The binder covered a surface of ribosomal protein uL23 from Roseiflexus castenholzii that is formed by the target's N-terminal stretch, the end of one helix and the C-terminal tail. Much of this surface is loop, with nonpolar side chains interspersed among charged and polar ones.

Target sequence: MNAHQIIIRPLITEKNTNLMRFNKYSFEVDRNATKQQIKRAIEEIFSVRVTAVHTMNVRGKLRRRGRQYGYTPDWKKAIVTLAEGDRIDLFEGA

Starting sequence of the 82-residue minibinder: DIDERELYIIRVKMMALALYLEEVKDISLENIEKGLKVIKKMLSKAREYNKKHPKSKFAIKVISELENLLKKYEKAYKEKAQ

Computed backbone of the complex, before any changes:
């Protein structure tokens, strides 16, 4: 499974907006991705060293679509910790 | 040369830059300027890929999203620079 298939999107909230300070970064990942696959994918995409990966299942939410109701799908969240001195630099060019 | 894998990497970085602008309340002018430079470089690379793959729906989508993000960063720059 390729890195772009494993890492679906970054997650940034008010709680984790200080990404550079805490060396911890959150991502939505493929439901079937293992911690090792997630580690490799982040290291490849961002050219960083990952020291820890925590994963959790997030339950889908009940959402109203006008006159209809449905649940969003359950999804997998990963929180990765980078090695000391490494950070994801949003402003480094691709 | 950019390939499809690098285009996916660009998309992930683009999403991070969009969320950064939206969620960080005290973004500095310096970081807005840095964001503008990165977005323009990614857009140039995505357009280069699209030239070689004109029917790629993914490339067209990424380019459109990058253009929208560029507008948002340019607006933020103007507001902060005043």
């Amino acid at each position: 499974m390729n890195a772009h298939q494993i890492i679906i999107r970054p997650l940034i909230t008010e709680k984790n907006t200080n990404l550079m300070r805490f060396n911890k970064y959150s991502f939505e990942v493929d439901r079937n991705a293992t911690k090792q696959q997630i580690k490799r994918a982040i290291e490849e995409i961002f050219s960083v060293r990952v020291t820890a990966v925590h994963t959790m299942n997030v339950r889908g939410k009940l959402r109203r679509r006008g006159r209809q109701y449905g649940y969003t799908p359950d999804w997998k969240k990963a929180i990765v910790t980078l090695a000391e001195g490494d950070r994801i630099d949003l402003f480094e060019g691709a | 040369d950019i390939d499809e894998r690098e285009l996916y990497i660009i998309r992930v970085k683009m999403m991070a830059l969009a969320l950064y602008l939206e969620e960080v309340k005290d973004i500095s002018l310096e970081n807005i300027e840095k964001g503008l430079k990165v977005i323009k470089k990614m857009l140039s690379k995505a357009r280069e890929y699209n030239k070689k793959h004109p029917k790629s729906k993914f490339a067209i989508k990424v380019i459109s999203e990058l253009e929208n993000l560029l507008k948002k960063y340019e607006k933020a720059y103007k507001e902060k620079a005043q």

Nothing was measured in the laboratory: all structures were computed, and each effect was judged from a prediction of the interface. Every mutant was made from, and compared with, the best design up to that point, called the parent. Substitutions always refer to the binder.

## Mutant 1

Val12→Ala + Lys25→Met, in helix 1 and the following loop, came out behind the starting design in the prediction. Neither design could be placed reliably on the target, so contacts could not explain the difference. Alanine offers less nonpolar surface than valine, and methionine lacks lysine's charge, but neither effect was isolated. The starting design remained the parent.

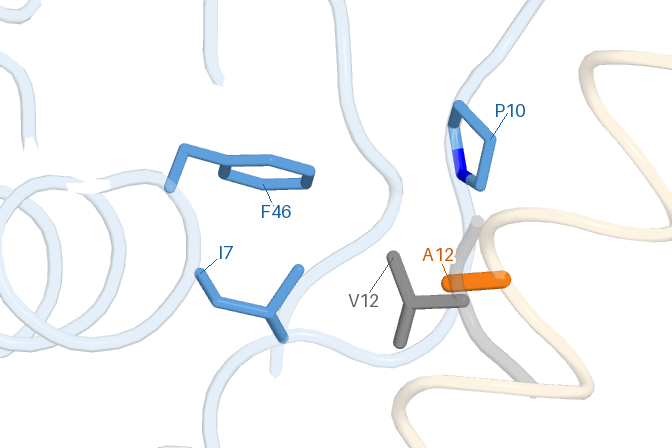
Val12→Ala near target Ile7, Pro10 and Phe46, with the old side chain in gray, the new one in orange and target residues in blue. The close-ups each come from a single predicted structure, whose polar contacts are dashed; the text follows the consensus of the predictions, so the two can differ.

## Mutant 2

Glu6→Val + Leu19→Ala, both in helix 1, left predicted binding essentially unchanged. The pair removed a negative charge and shortened a nonpolar side chain. With the binder's placement still uncertain, this revealed little about either position, and neither substitution was kept.

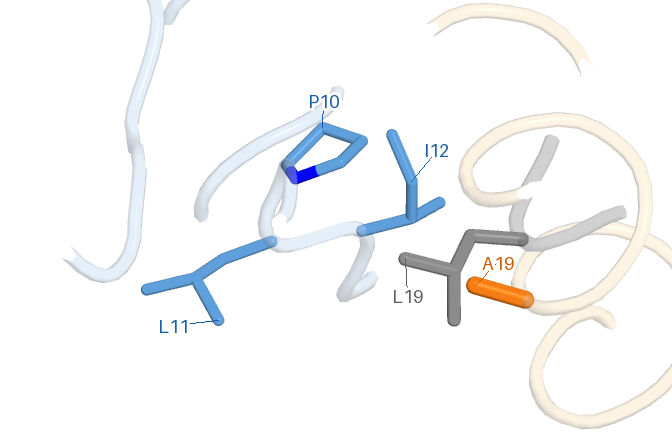
Leu19→Ala with target Pro10, Leu11 and Ile12.

## Mutant 3

Glu23→Phe + Lys45→Ala, in helices 1 and 2 respectively, was predicted to diminish binding. Two charged side chains became nonpolar, one bulky and one small. No dependable binding mode emerged from which to read a cause, and the parent stood.

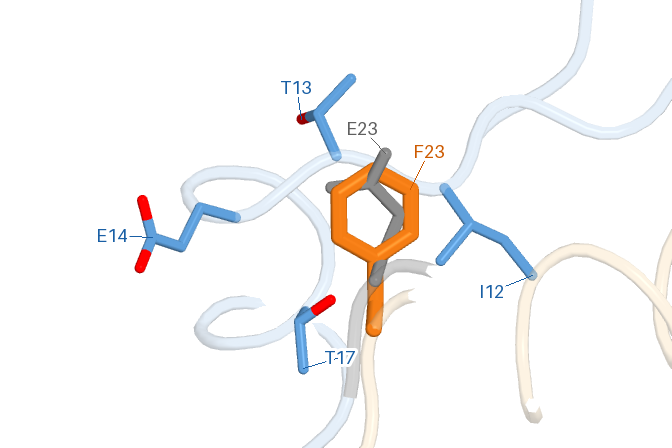
Glu23→Phe beside target Ile12, Thr13, Glu14 and Thr17.

## Mutant 4

Glu23→Leu + Gly35→Gln, again in helices 1 and 2, fell behind in the prediction. Replacing glycine generally favors a helix, but any such benefit did not yield a settled complex here. As in mutant 3, position 23 had become nonpolar, though its share of the loss was unknown. The pair was discarded.

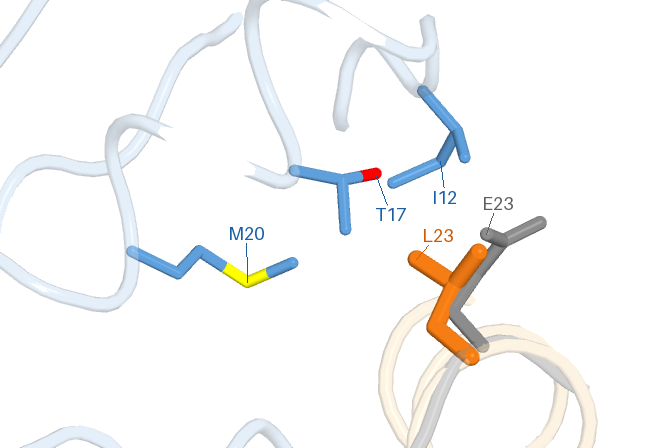
Glu23→Leu near target Ile12, Thr17 and Met20, with the old binder superposed on the new pose.

## Mutant 5

Met15→Arg + Gly35→Ala came out ahead in the prediction. The binder now had a well-defined position on the target. In helix 1, Arg15 hydrogen-bonded to the backbone of target Ile8 and lay against target Arg9. In helix 2, Ala35 met Phe91 of the target's tail. Alanine may have steadied the helix while offering the aromatic ring a small nonpolar surface, although the two contributions could not be separated. This mutant became the parent.

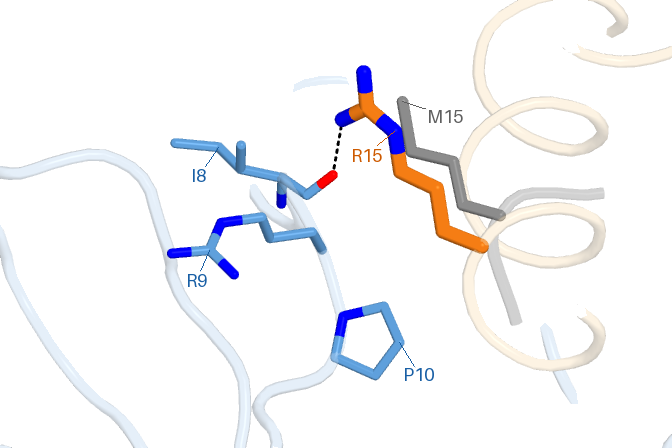
Met15→Arg with target Ile8, Arg9 and Pro10.

## Mutant 6

Leu17→Phe + Lys34→Phe was predicted to diminish binding sharply. In the parent, Leu17 of helix 1 touched target Leu90 and Phe91, and Lys34 of helix 2 also rested against Phe91. With both replaced, the binder no longer docked reliably. Two rigid rings may have crowded a site that had accommodated leucine and the flexible stem of lysine. The parent was retained.

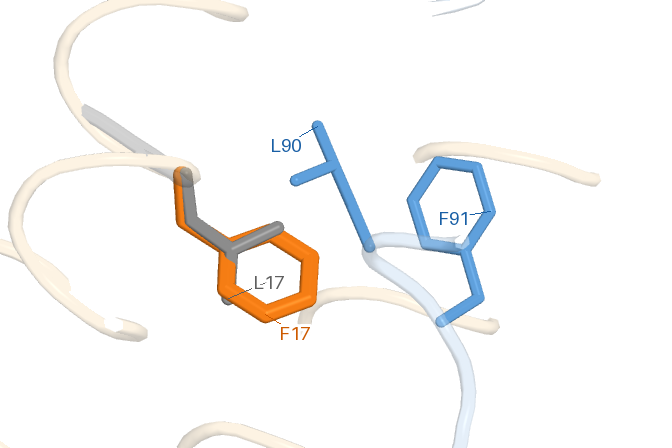
Leu17→Phe near target Leu90 and Phe91, with the mutant superposed on the parent's pose.

## Mutant 7

Arg5→Met + Glu23→Asp, at opposite ends of helix 1, came out behind in the prediction. Arg5 had formed a salt bridge with target Glu44 and leaned on target His4, while Glu23 had touched target Ile12. The mutant's placement became uncertain. Methionine cannot form the salt bridge, and aspartate has a shorter reach and lower helix propensity than glutamate, so either could have contributed. Neither was carried forward.

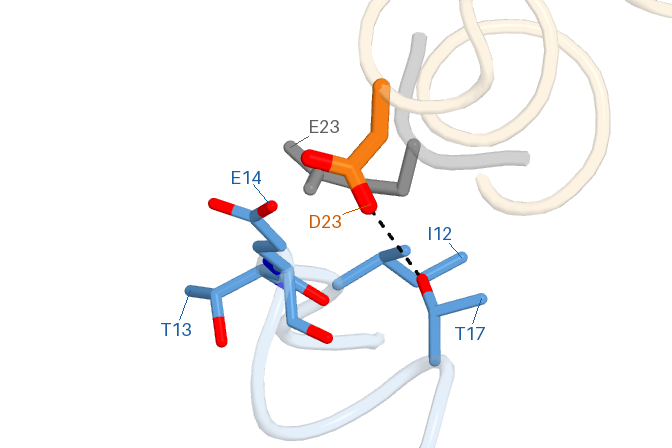
Glu23→Asp alongside target Ile12, Thr13, Glu14 and Thr17.

## Mutant 8

Ile9→Lys + Arg15→Met, both in helix 1, was predicted to boost binding. Ile9 had touched target His4, whereas Lys9 lay along target Glu44 and Ile45 and formed a salt bridge with Glu44. Lysine plausibly suited this spot because it combines a nonpolar stem with a positive tip. The restored Met15 gave up arginine's backbone hydrogen bond but contacted target Arg9 and Pro10, showing that the bond was dispensable in this background.

Elsewhere, binder Lys13 gained contact with target Ile45, while binder Val12 and Leu19 parted from target Ile7 and Leu11, respectively. The mutant became the parent, carrying Lys9 and Ala35.

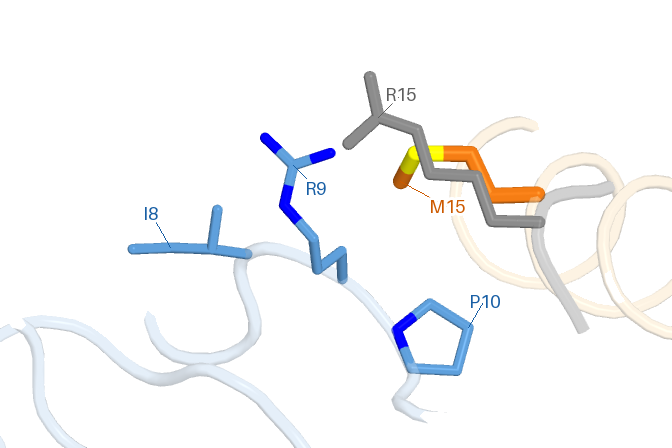
Arg15→Met with target Ile8, Arg9 and Pro10.

## Mutant 9

Arg5→Glu + Val38→Ile finished far behind in the prediction. The parent's Arg5 had paired with target Glu44, and Val38 in helix 2 had sat against target Phe91. The mutant had no trustworthy placement. Charge reversal probably turned attraction to Glu44 into repulsion, consistent with the decline when mutant 7 neutralized position 5. The larger Ile38 might also have fitted poorly. Both substitutions were dropped.

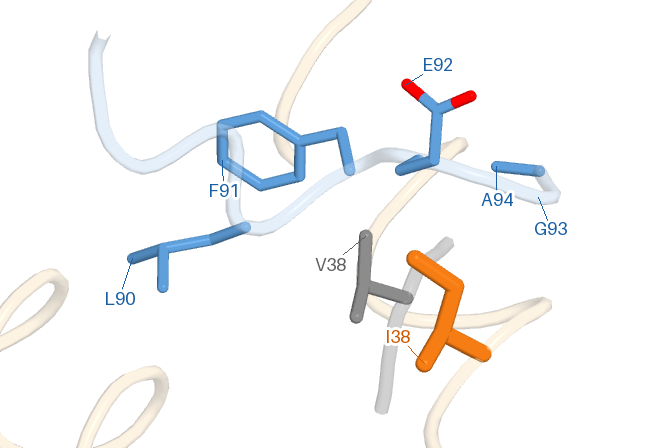
Val38→Ile beside the target's tail, from Leu90 to Ala94.

## Mutant 10

Val12→Ile + Phe58→Tyr was predicted to boost binding substantially. Val12 in helix 1 had contacted target Ile45 and Phe46. Isoleucine kept both and also reached target Ile7, and binder Leu19 regained target Leu11. Position 58, in helix 3, made no persistent contact with the target as either residue. Better filling of the hydrophobic patch by the extra carbon at position 12 was therefore the likelier explanation, though an indirect effect of Tyr58 could not be excluded. Both passed into the new parent.

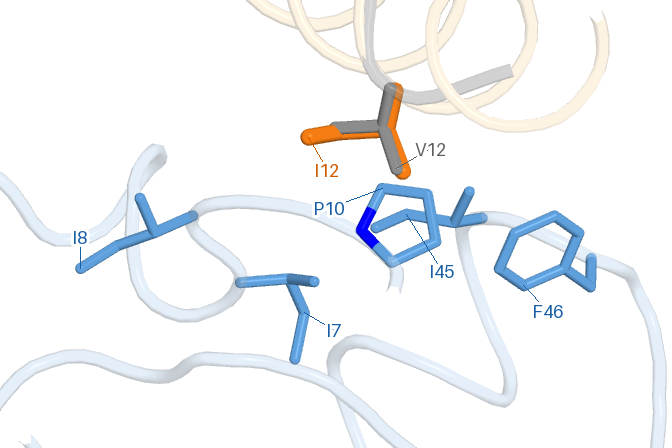
Val12→Ile among target Ile7, Pro10, Ile45 and Phe46.

## Mutant 11

Lys37→Ile + Lys45→Gln, both in helix 2, came out ahead in the prediction. Lys37 had made no lasting contact, but Ile37 rested on the target's terminal Ala94, a reasonable nonpolar match. Binder position 45 had no stable contact before or after.

The wider interface also shifted. Binder Lys13 and Ala16 gained target Phe46, while binder Leu17 lost target Leu90, and binder Asn31 and Ala35 lost target Phe91. The gain could thus have reflected reseating of the binder as well as the new contact at the tail. This mutant became the parent.

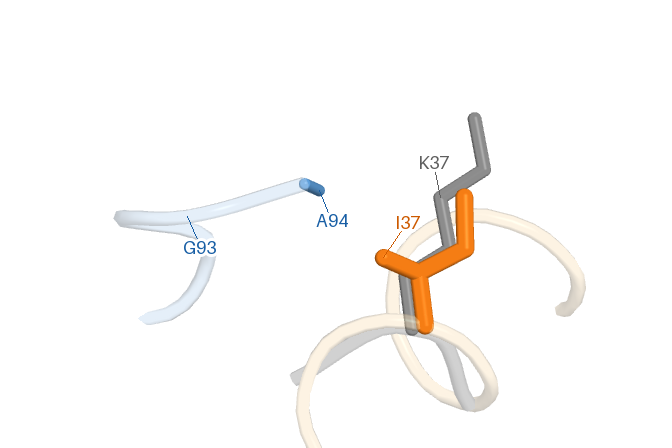
Lys37→Ile next to target Gly93 and Ala94.

## Mutant 12

For Lys34→Trp + Val38→Tyr, both in helix 2, the prediction was a large loss of binding. Each original residue had touched target Phe91 and Ala94. Trp34 kept Phe91 but exchanged Ala94 for Gly93, and Tyr38 contacted target Leu90 instead. Binder Ile37 also lost Ala94, although binder Glu23 gained target Ile12. The bulky rings appeared to displace the tail, echoing mutants 6 and 9, which had also placed larger residues at position 34 or 38. The parent was unchanged.

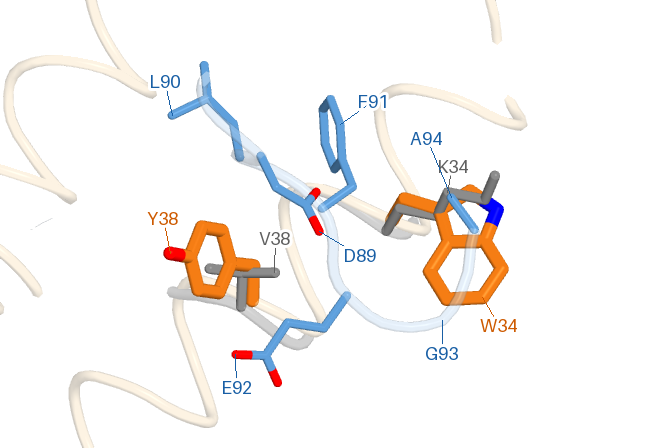
Lys34→Trp + Val38→Tyr against target residues Asp89 to Ala94.

## Mutant 13

Leu19→Glu + Glu23→Pro, late in helix 1, fell well behind in the prediction. Leu19 had nestled against target Pro10 and Leu11. Glu19 instead contacted target Ile12 and Thr13 and hydrogen-bonded to their backbone. Glu23 had only grazed target Thr13, and Pro23 made no stable contact.

Binder Leu17, Asn31 and Ala35 recovered their contacts with the tail, but binder Ile12 lost target Ile7, and binder Lys13 and Ala16 lost target Phe46. The new hydrogen bonding apparently did not repay the lost hydrophobic packing, and proline may have distorted the helix. The pair was not kept.

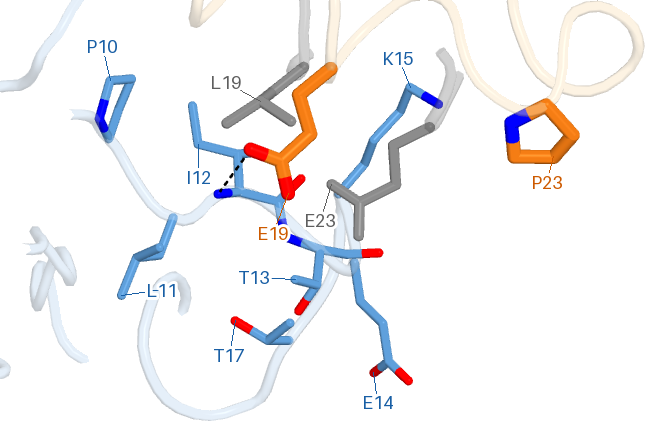
Leu19→Glu + Glu23→Pro along target residues Pro10 to Lys15 and Thr17.

## Mutant 14

Ile27→Pro + Leu66→Ile made no appreciable difference to predicted binding. Neither position, in a loop and in helix 3 respectively, engaged the target consistently before or after, which probably explained the tolerance. Binder Tyr8 picked up packing against target Ile7 without evident benefit, and the parent stayed.

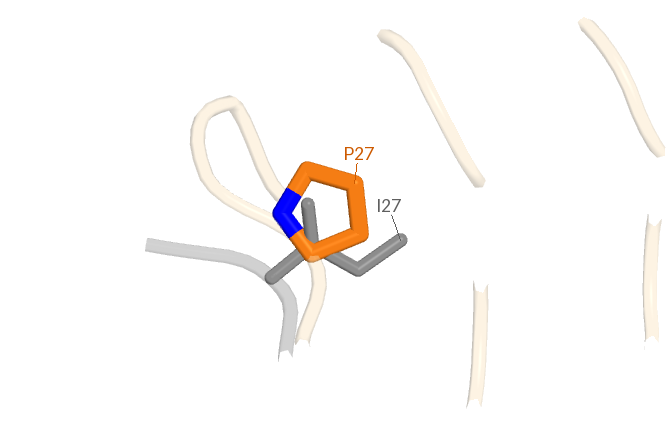
Ile27→Pro, with no target residue near enough to be drawn.

## Mutant 15

Lys9→Ala + Glu23→His, both in helix 1, was predicted to diminish binding. Ala9 still touched target Ile45 but lost the packing and salt bridge with target Glu44. His23 made fuller contact with target Thr13 than glutamate had. Binder Ala16 and Leu19 lost target Phe46 and Leu11, respectively, while binder Leu17 regained target Leu90. Loss of the charge pair was a plausible cause, in line with mutant 8, though His23 may have shared responsibility. Neither substitution was retained.

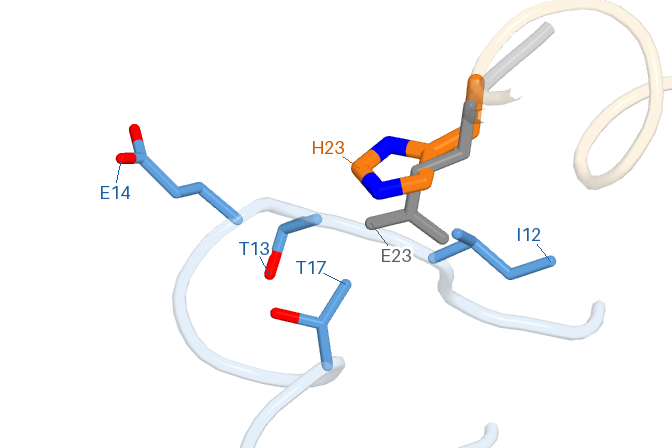
Glu23→His near target Ile12, Thr13, Glu14 and Thr17.

## Mutant 16

Asp3→Ser + Met42→Arg came out level with the parent in the prediction. Position 3, in the binder's N-terminal loop, had no lasting contact either way. Met42 in helix 2 had none either, but Arg42 formed a salt bridge with target Glu92. Binder Leu17, Glu23 and Asn31 gained target Leu90, Ile12 and Phe91, respectively, while binder Ala16 and Val38 lost target Phe46 and Ala94. These changes may have offset one another, and a salt bridge to a flexible tail may be worth little. The parent was kept.

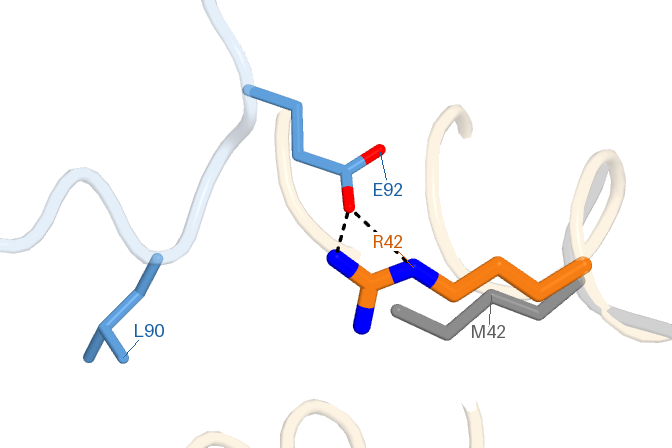
Met42→Arg with target Leu90 and Glu92.

## The best design and the target's preferences

Mutant 11 was the best design overall, far ahead of the start in the prediction and with a confidently modelled interface. It carried Ile9→Lys + Val12→Ile + Gly35→Ala + Lys37→Ile + Lys45→Gln + Phe58→Tyr.

Final sequence: DIDERELYKIRIKMMALALYLEEVKDISLENIEKALIVIKKMLSQAREYNKKHPKSKYAIKVISELENLLKKYEKAYKEKAQ

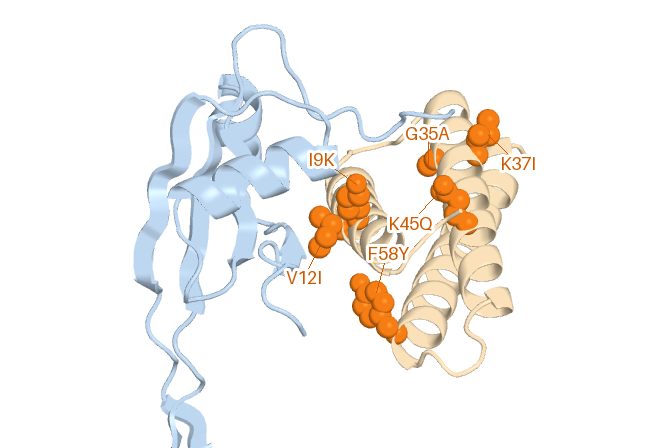
The final complex, with the target in pale blue, the binder in pale orange and side chains that differ from the start as orange spheres.

Because substitutions came in pairs, preferences at single positions remained inferences. The predictions favored a long helix with positive side chains, Arg5 and Lys9, facing target Glu44, followed by a nonpolar face. On that face, binder Ile12 spanned target Ile7, Ile45 and Phe46, while binder Met15, Ala16 and Leu19 surrounded target Pro10. Binder Tyr8 and Lys13 added packing and hydrogen bonds to the backbone of target Ile7 and Ile45, respectively. At the target's tail, binder Leu17, Tyr20, Lys34 and Val38 gathered around Phe91, and the aliphatic Ile37 met Ala94.

The predictions disfavored pairs that removed the positive charge at binder position 5 or 9, made position 19 acidic, or put larger residues at 17, 34 or 38. Every mutant that replaced binder Glu23 also fell behind, although its slight contact did not explain why. Overall, the models favored charge complementarity at target Glu44 and closely fitted nonpolar side chains on the hydrophobic patch, without added bulk around target Phe91.